# Fitting a minibinder to a deazaflavin-dependent oxidoreductase

The surface in question is a patchwork of helices, loops and a short stretch of strand, with aromatic and aliphatic side chains among polar and charged ones. It belongs to a nitroreductase family deazaflavin-dependent oxidoreductase from the Terrabacteria group, and the binder is a helical protein of 63 residues.

Target sequence: MSDFNLERWNSEVKNWSSQTNAWNNQVIEEFRANRGNVGGTYEGAVLLLLTTTGARSGKRHTAPLAYLIDGERLIVAASVLGAAHHPAWYHNLVAYPTVTVELDSETFDATATVIAGEERERLWAWATKQWPLLVEHQAKTTRQIPLVALQR

Starting binder: SDEEVQKSVLELVSMFMILAGNDKYVKKKLSKLSEEEKEAIIKKLKEEYSEELAEYVLKMLNQ

Modelled complex:
Amino acid sequence: MSDFNLERWNSEVKNWSSQTNAWNNQVIEEFRANRGNVGGTYEGAVLLLLTTTGARSGKRHTAPLAYLIDGERLIVAASVLGAAHHPAWYHNLVAYPTVTVELDSETFDATATVIAGEERERLWAWATKQWPLLVEHQAKTTRQIPLVALQR
Amino acid sequence: SDEEVQKSVLELVSMFMILAGNDKYVKKKLSKLSEEEKEAIIKKLKEEYSEELAEYVLKMLNQ
Repeated sequence: MSDFNLERWNSEVKNWSSQTNAWNNQVIEEFRANRGNVGGTYEGAVLLLLTTTGARSGKRHTAPLAYLIDGERLIVAASVLGAAHHPAWYHNLVAYPTVTVELDSETFDATATVIAGEERERLWAWATKQWPLLVEHQAKTTRQIPLVALQR
Repeated sequence: SDEEVQKSVLELVSMFMILAGNDKYVKKKLSKLSEEEKEAIIKKLKEEYSEELAEYVLKMLNQ
């Protein structure tokens, strides 16, 4: 019986992200060509593109993400399969909170805010009903998976 | 084919990264697979990614 190894899992999740980059670029291209619609396995999925500014490099990085709507705010989760480290886009928006969002056929700037306290707990309870695997991702890590609000 | 299995593995890993915890779409993909396809995907996950990821996907297949 093999034991789960958290450090190995974290290292391997970082490697998997690099291995999927070409695939994610296809998702981005299809999103942009079809006013935010991505077909196939993603048919009906609600996605945005989040572009952040690299905290050290200044380079722009675009990631497709599922989101939830909370009033005028878009909510995204920095889960990364329960890895111990936050994804690069999370670190980027903490350092420079003005981000670019592509949604449907619109492109706009938004301010990113990391949700904290009792508001985070309320939104987490709601988000895990929508995205049940977040419970399993949280169980794999000691970091609190961030929820980020994007507001125009 | 091996190319088709590799494509399915990349798509599955990408869905985890993009869809956060929205398991509806991952389960939909998994439900369309034959037992032979499931075995090939698990084998490819072990070979190209890790045993830990393969075990995670296997757990989802058994839910």

Every structure and binding outcome here is computed, with no experimental affinity measurement behind it. Each design adds substitutions to the running best and is compared with it. Substitutions always refer to the binder, whose starting sequence has no reliably predicted position on the target.

## L10F, L19R and E48W

Swap in L10F, L19R and E48W and the binder ends up with weaker predicted binding. Helices 1 and 3 each gain an aromatic ring, and the loop after helix 1 gains a positive charge. Neither version docks convincingly, so contacts cannot explain the decline. The starting sequence remains the running best.

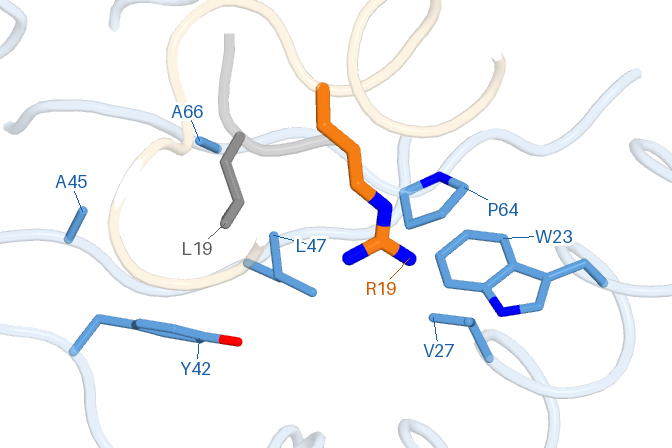
L19R near target W23, Y42 and L47, with the old side chain gray, the new one orange and target residues blue. Throughout, dashed lines are the polar contacts of just the one model drawn; the text follows the consensus of the predictions, so the two can differ.

## S14Q, I18M and K29R

After S14Q, I18M and K29R, the binder is predicted to bind more loosely. Two helix 1 side chains grow longer, while position 29 in helix 2 keeps its positive charge. There is still no dependable complex to interpret, and the substitutions are dropped.

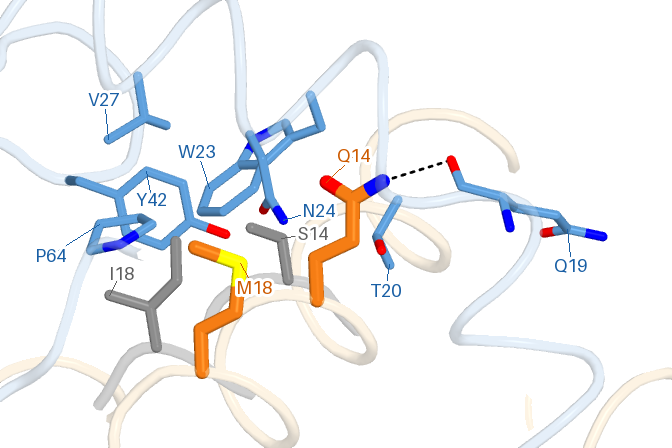
I18M and S14Q with target W23, N24, V27 and P64.

## E52L and Y56N

The E52L, Y56N variant is predicted to lose affinity. Helix 4 gives up an acid for a hydrophobic side chain, and an aromatic ring for a small amide. The binder's placement stays uncertain, leaving the cause open, and the starting sequence stands.

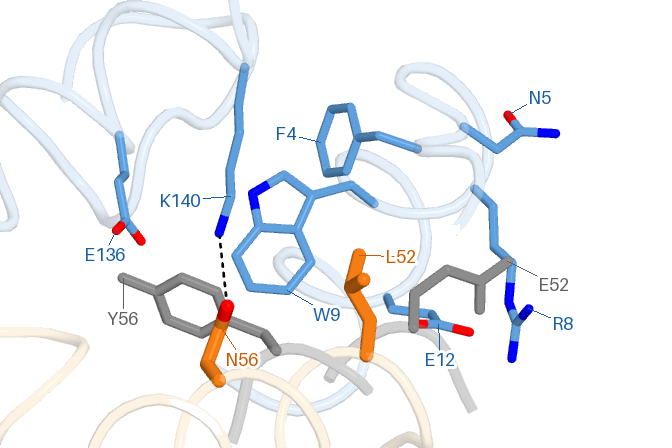
Y56N and E52L with target W9, E12, E136 and K140.

## L19G, L53M and Y56F

Carrying L19G, L53M and Y56F, the binder is expected to bind the target far more readily. A defined pose now appears. In helix 4, F56 packs against target W9, L81, L133, H137 and K140, and M53 meets target W16. G19, in the loop, only grazes target S79 and H137.

Phenylalanine keeps tyrosine's ring without a hydroxyl that would need a hydrogen-bond partner if buried, and glycine may let the loop turn close to the target. Either could matter, but the three substitutions arrive together and share the credit. This design becomes the running best.

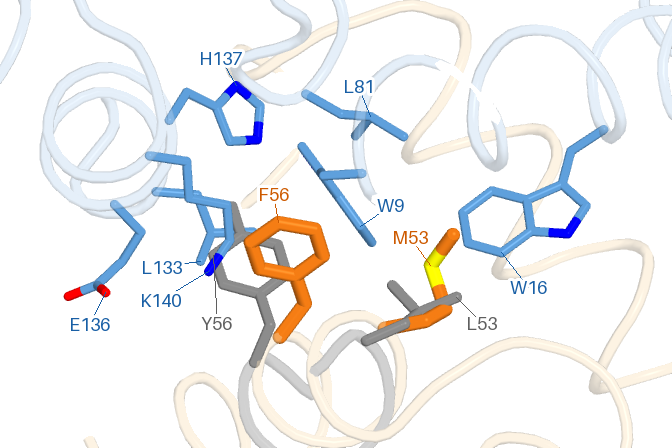
Y56F and L53M with target W16, L81, L133 and H137, the old binder overlaid on the new pose.

## S14P and M15I

Swap in S14P and M15I and the binder ends up with stronger modelled binding. Both helix 1 positions keep their partners: 14 lies against target W23, and 15 against target Y42. Proline offers a nonpolar ring where serine offered a hydroxyl, which plausibly suits a tryptophan face.

The neighbors rearrange too. Binder I18 reaches target V27, F16 moves from target L133 to W16, and M17 leaves target S17. Binder A20 takes over from D23 against target W131. Both substitutions are carried forward.

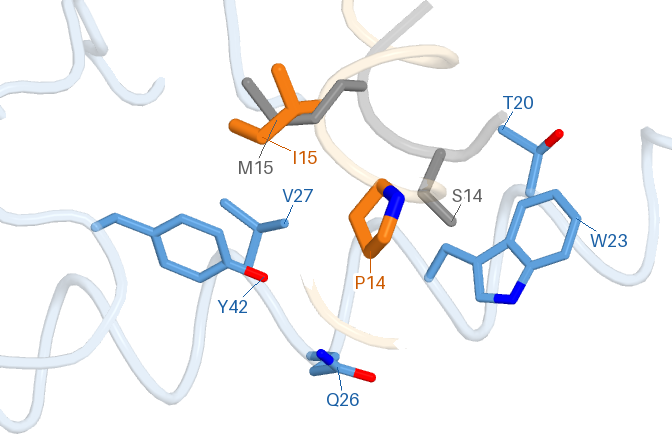
S14P and M15I with target W23, V27 and Y42.

## E11L, G21I and E52D

After E11L, G21I and E52D, the binder is expected to bind much more loosely. Its pose is no longer dependable. Previously, E11 in helix 1 rested on target T41, the loop residue G21 brushed target V46, A66 and W131, and E52 lay on target W9, close to the like-charged target E12.

Isoleucine may be too bulky for that loop, and aspartate retains the negative charge at 52, but no single cause is isolated. The running best is unchanged.

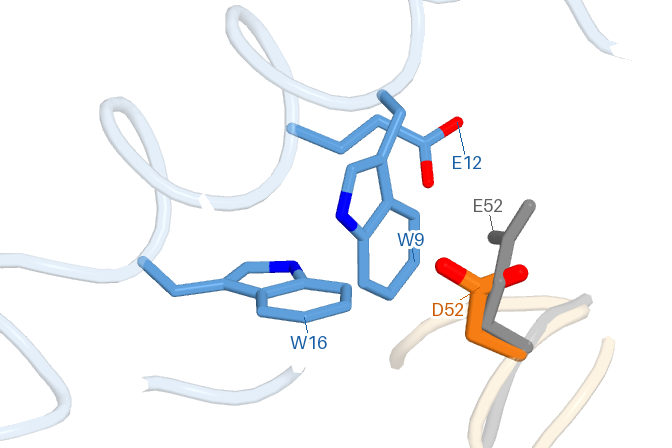
E52D overlaid on the earlier pose, with target W9, E12 and W16.

## S8I, I18A and E52R

The S8I, I18A, E52R variant gains predicted affinity. Position 8 makes no lasting contact before or after. I18 had packed against target V27, L47, P64 and L65. The smaller A18 keeps only L65 of these, but its backbone now hydrogen-bonds to the backbone of target A66, suggesting that less bulk allows a closer approach.

In helix 4, R52 replaces the acid near target E12, donates hydrogen bonds to the backbone of target L81 and G82, and packs against target K140. Arginine's long reach suits such exposed carbonyls.

Elsewhere, binder E11 gains a backbone hydrogen bond with target Y42, D23 meets target L133, and M53 meets target L81. Binder F16 leaves target W16, and M17 leaves target T20 and L81. All three substitutions enter the running best.

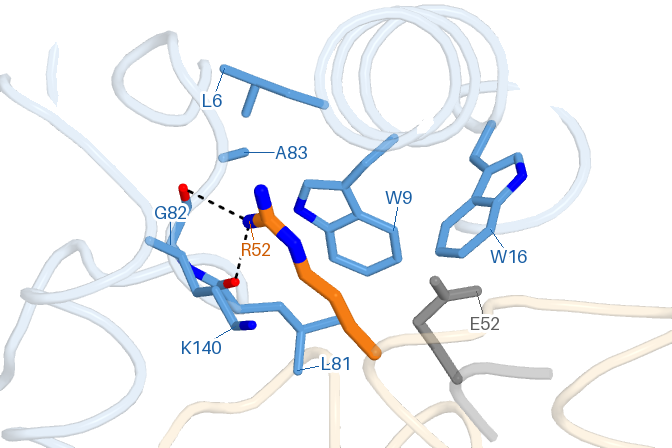
E52R with target W9, L81, G82 and K140.

## K46W, S50V and R52L

With K46W, S50V and R52L, the binder is modelled as binding the target far less readily. Two previously unengaged positions find partners: W46 in helix 3 touches target M1, and V50 in the following loop touches target W9 and W16. L52 packs against target F4, L81 and K140, and binder M17 regains target L81.

Leucine, however, cannot make arginine's hydrogen bonds. Binder E11 also loses its bond to target Y42, and F56 slips off target K140. The added hydrophobic contact apparently fails to compensate, and the design is set aside.

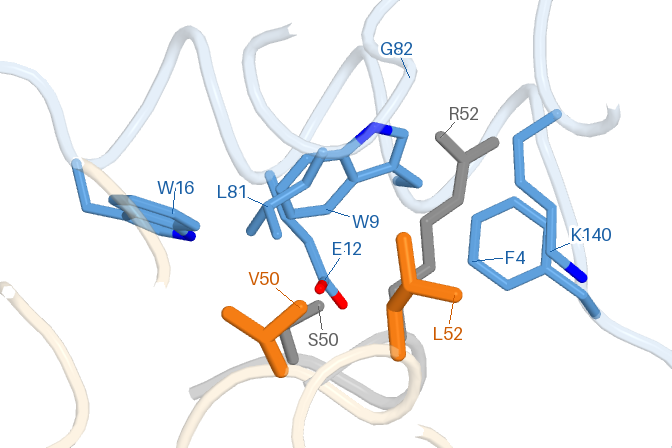
R52L and S50V with target F4, W9, W16 and L81.

## P14Q, F16K and N22E

Swap in P14Q, F16K and N22E and the binder ends up far weaker in the prediction. No reliable pose survives. P14 had sat against target W23 and V27, while F16 only skimmed target L81. The loop residue N22 had packed on target A45 and V46 and hydrogen-bonded to the V46 backbone.

Glutamate lacks asparagine's side-chain donor, and the other two substitutions put polar groups by nonpolar surfaces. Any of these could contribute, and none is kept.

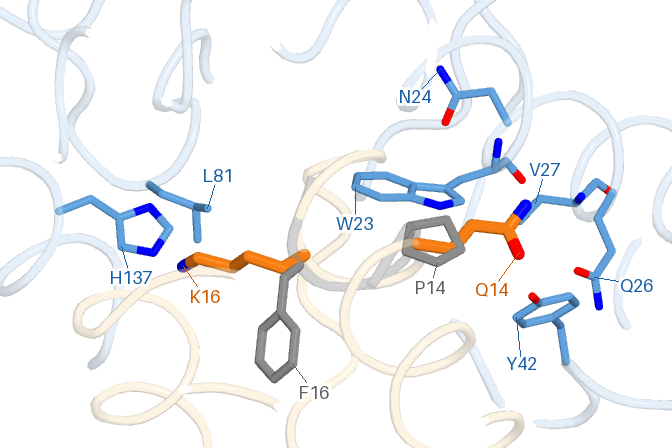
P14Q and F16K overlaid on the earlier pose, with target W23, V27 and L81.

## A18N, Y49G and E55Q

After A18N, Y49G and E55Q, predicted binding is much looser. The pose shifts, and N18 hydrogen-bonds to target N24 and touches target P64, in place of alanine's contacts with target L65 and A66. In helix 4, neutral Q55 loses the salt bridge that E55 made with target K140. Position 49 has no steady target contact either way, though glycine may destabilize helix 3.

Binder Y25 gains target G44 and R52 packs on target L81, but M53 loses L81 and F56 loses target K140. The running best stands.

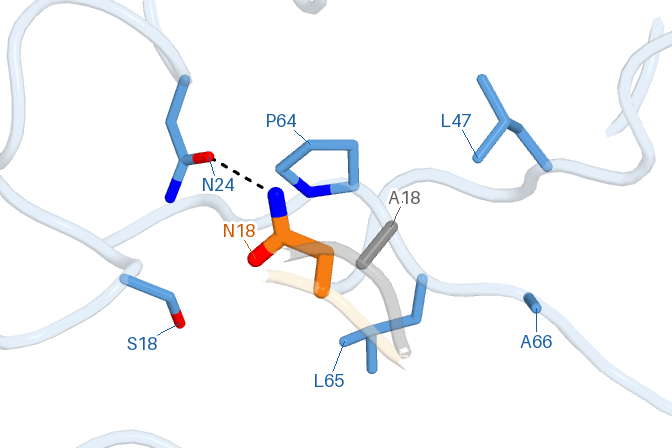
A18N with target N24, P64, L65 and A66.

## V13F, P14V and R52E

The V13F, P14V, R52E variant is computed to lose a great deal of affinity. F13 lies against target W16 and T20, whereas valine met target W23. V14 keeps proline's partners and adds target Y42. E52 returns to target W9, without arginine's hydrogen bonds.

Binder L10 gains target W23 and Y25 gains target G44, while E11 trades its hydrogen bond with target Y42 for packing. Again, extra packing seems a poor exchange for backbone hydrogen bonds, and the substitutions are dropped.

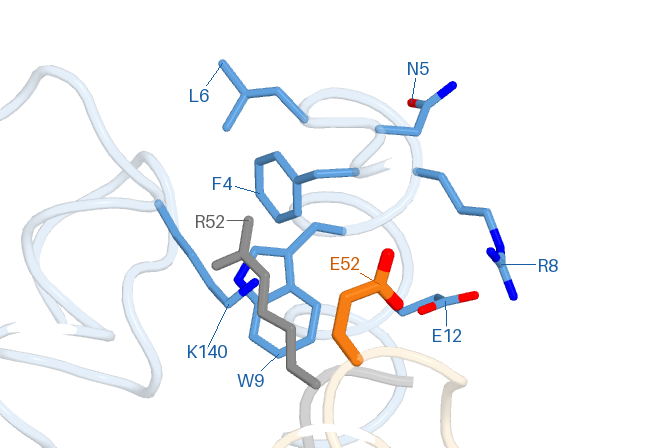
R52E with target W9, E12 and K140.

## P14S, M17V and R52E

Given P14S, M17V and R52E, the binder is expected to engage the target far less readily. Its placement becomes uncertain. The substitutions remove proline's ring from target W23 and V27, shorten the methionine that spanned target W16 and W23, and reverse the charge at 52.

S14 and E52 both appeared in an earlier design with a defined pose. That casts suspicion on M17V, although the combination could be responsible. The running best is retained.

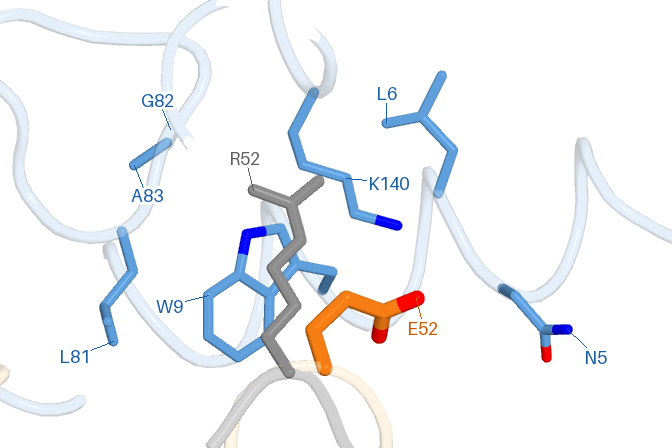
R52E overlaid on the earlier pose, with target L81, G82 and K140.

## A18F, R52Y and K59A

Swap in A18F, R52Y and K59A and predicted binding is far weaker. The model cannot settle on a pose. Phenylalanine may crowd the backbone contact with target A66, and tyrosine is unlikely to reproduce arginine's bonds to target L81 and G82. Alanine removes the helix 4 lysine that packed on target L133 and formed a salt bridge with target E136. None of the three is carried forward.

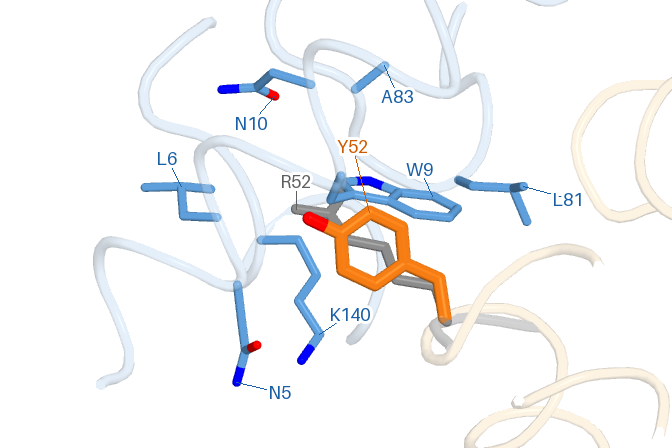
R52Y overlaid on the earlier pose, with target W9, L81 and K140.

## V13A and D23E

After V13A and D23E, the binder is predicted to hold the target much more loosely. Modest as the substitutions look, the pose becomes unreliable. Alanine offers less surface to target W23, while glutamate lengthens the helix 2 acid that touched target L133. The contacts do not reveal which matters more, and both are dropped.

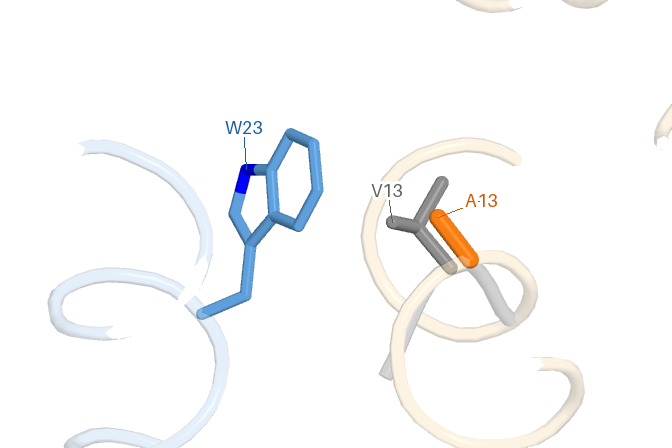
V13A overlaid on the earlier pose, with target W23.

## D23E, F56L and K59R

The D23E, F56L, K59R variant suffers a large predicted loss of affinity. It too lacks a dependable pose. Leucine may underfill the space F56 occupied among target L81, L133, E136, H137 and K140. Arginine keeps the charge that paired with target E136, but changes its shape. D23E is shared with the previous design, making it a suspect, though it is never tested alone. The running best stays.

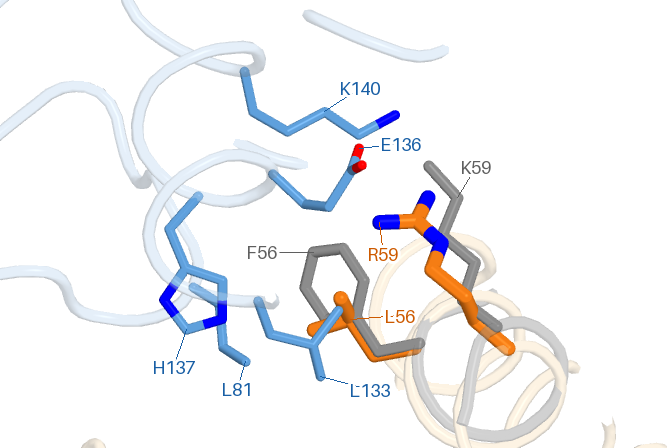
F56L and K59R overlaid on the earlier pose, with target L81, L133, E136 and H137.

## L10K and M60I

Bearing L10K and M60I, the binder is predicted to bind far less readily. No convincing complex emerges. L10 had only brushed target Y42, and M60 in helix 4 had packed on target L133. Branched isoleucine may fit less well than flexible methionine, or lysine may disturb the binder's own packing, but these limited contacts do not explain so large a change. Neither is kept.

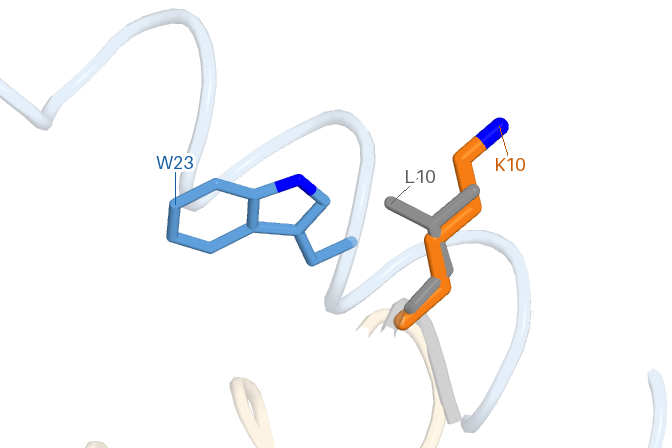
L10K overlaid on the earlier pose, with target W23.

## The resulting binder

The best design overall carries S8I, S14P, M15I, I18A, L19G, E52R, L53M and Y56F. Its predicted binding is far better than that of the start, and its interface is modelled with confidence.

Final binder: SDEEVQKIVLELVPIFMAGAGNDKYVKKKLSKLSEEEKEAIIKKLKEEYSERMAEFVLKMLNQ

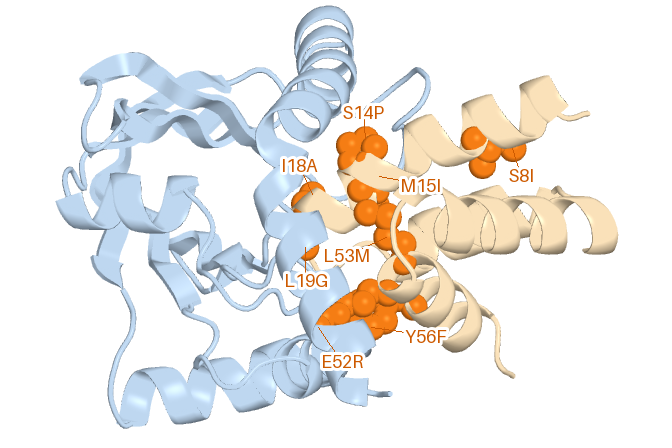
The whole final complex, with the target pale blue, the binder pale orange and side chains that differ from the start as orange spheres.

## What this target wants

Along helix 1, the predictions favor moderately sized nonpolar side chains: V13, P14 and M17 around target W23, and I15 against target Y42. A small residue at 18 accompanies backbone pairing with target A66. In the loop, they favor glycine at 19 and 21, with A20 against target W131, L133 and L134. Binder N22 hydrogen-bonds to the backbone of target V46, and Y25 and K29 to that of target T41.

Along helix 4, they favor phenylalanine at 56, with M53 and M60 covering target L81 and L133. Around this hydrophobic center, R52 binds the backbone of target L81 and G82, E55 pairs with target K140, and K59 pairs with target E136.

The predictions disfavor designs that enlarge 18 or 21, shrink 13, 17 or 56, lengthen D23, remove those salt bridges, or trade backbone hydrogen bonds for more hydrophobic contact. Because every substitution came with others, these preferences are inferences from combinations.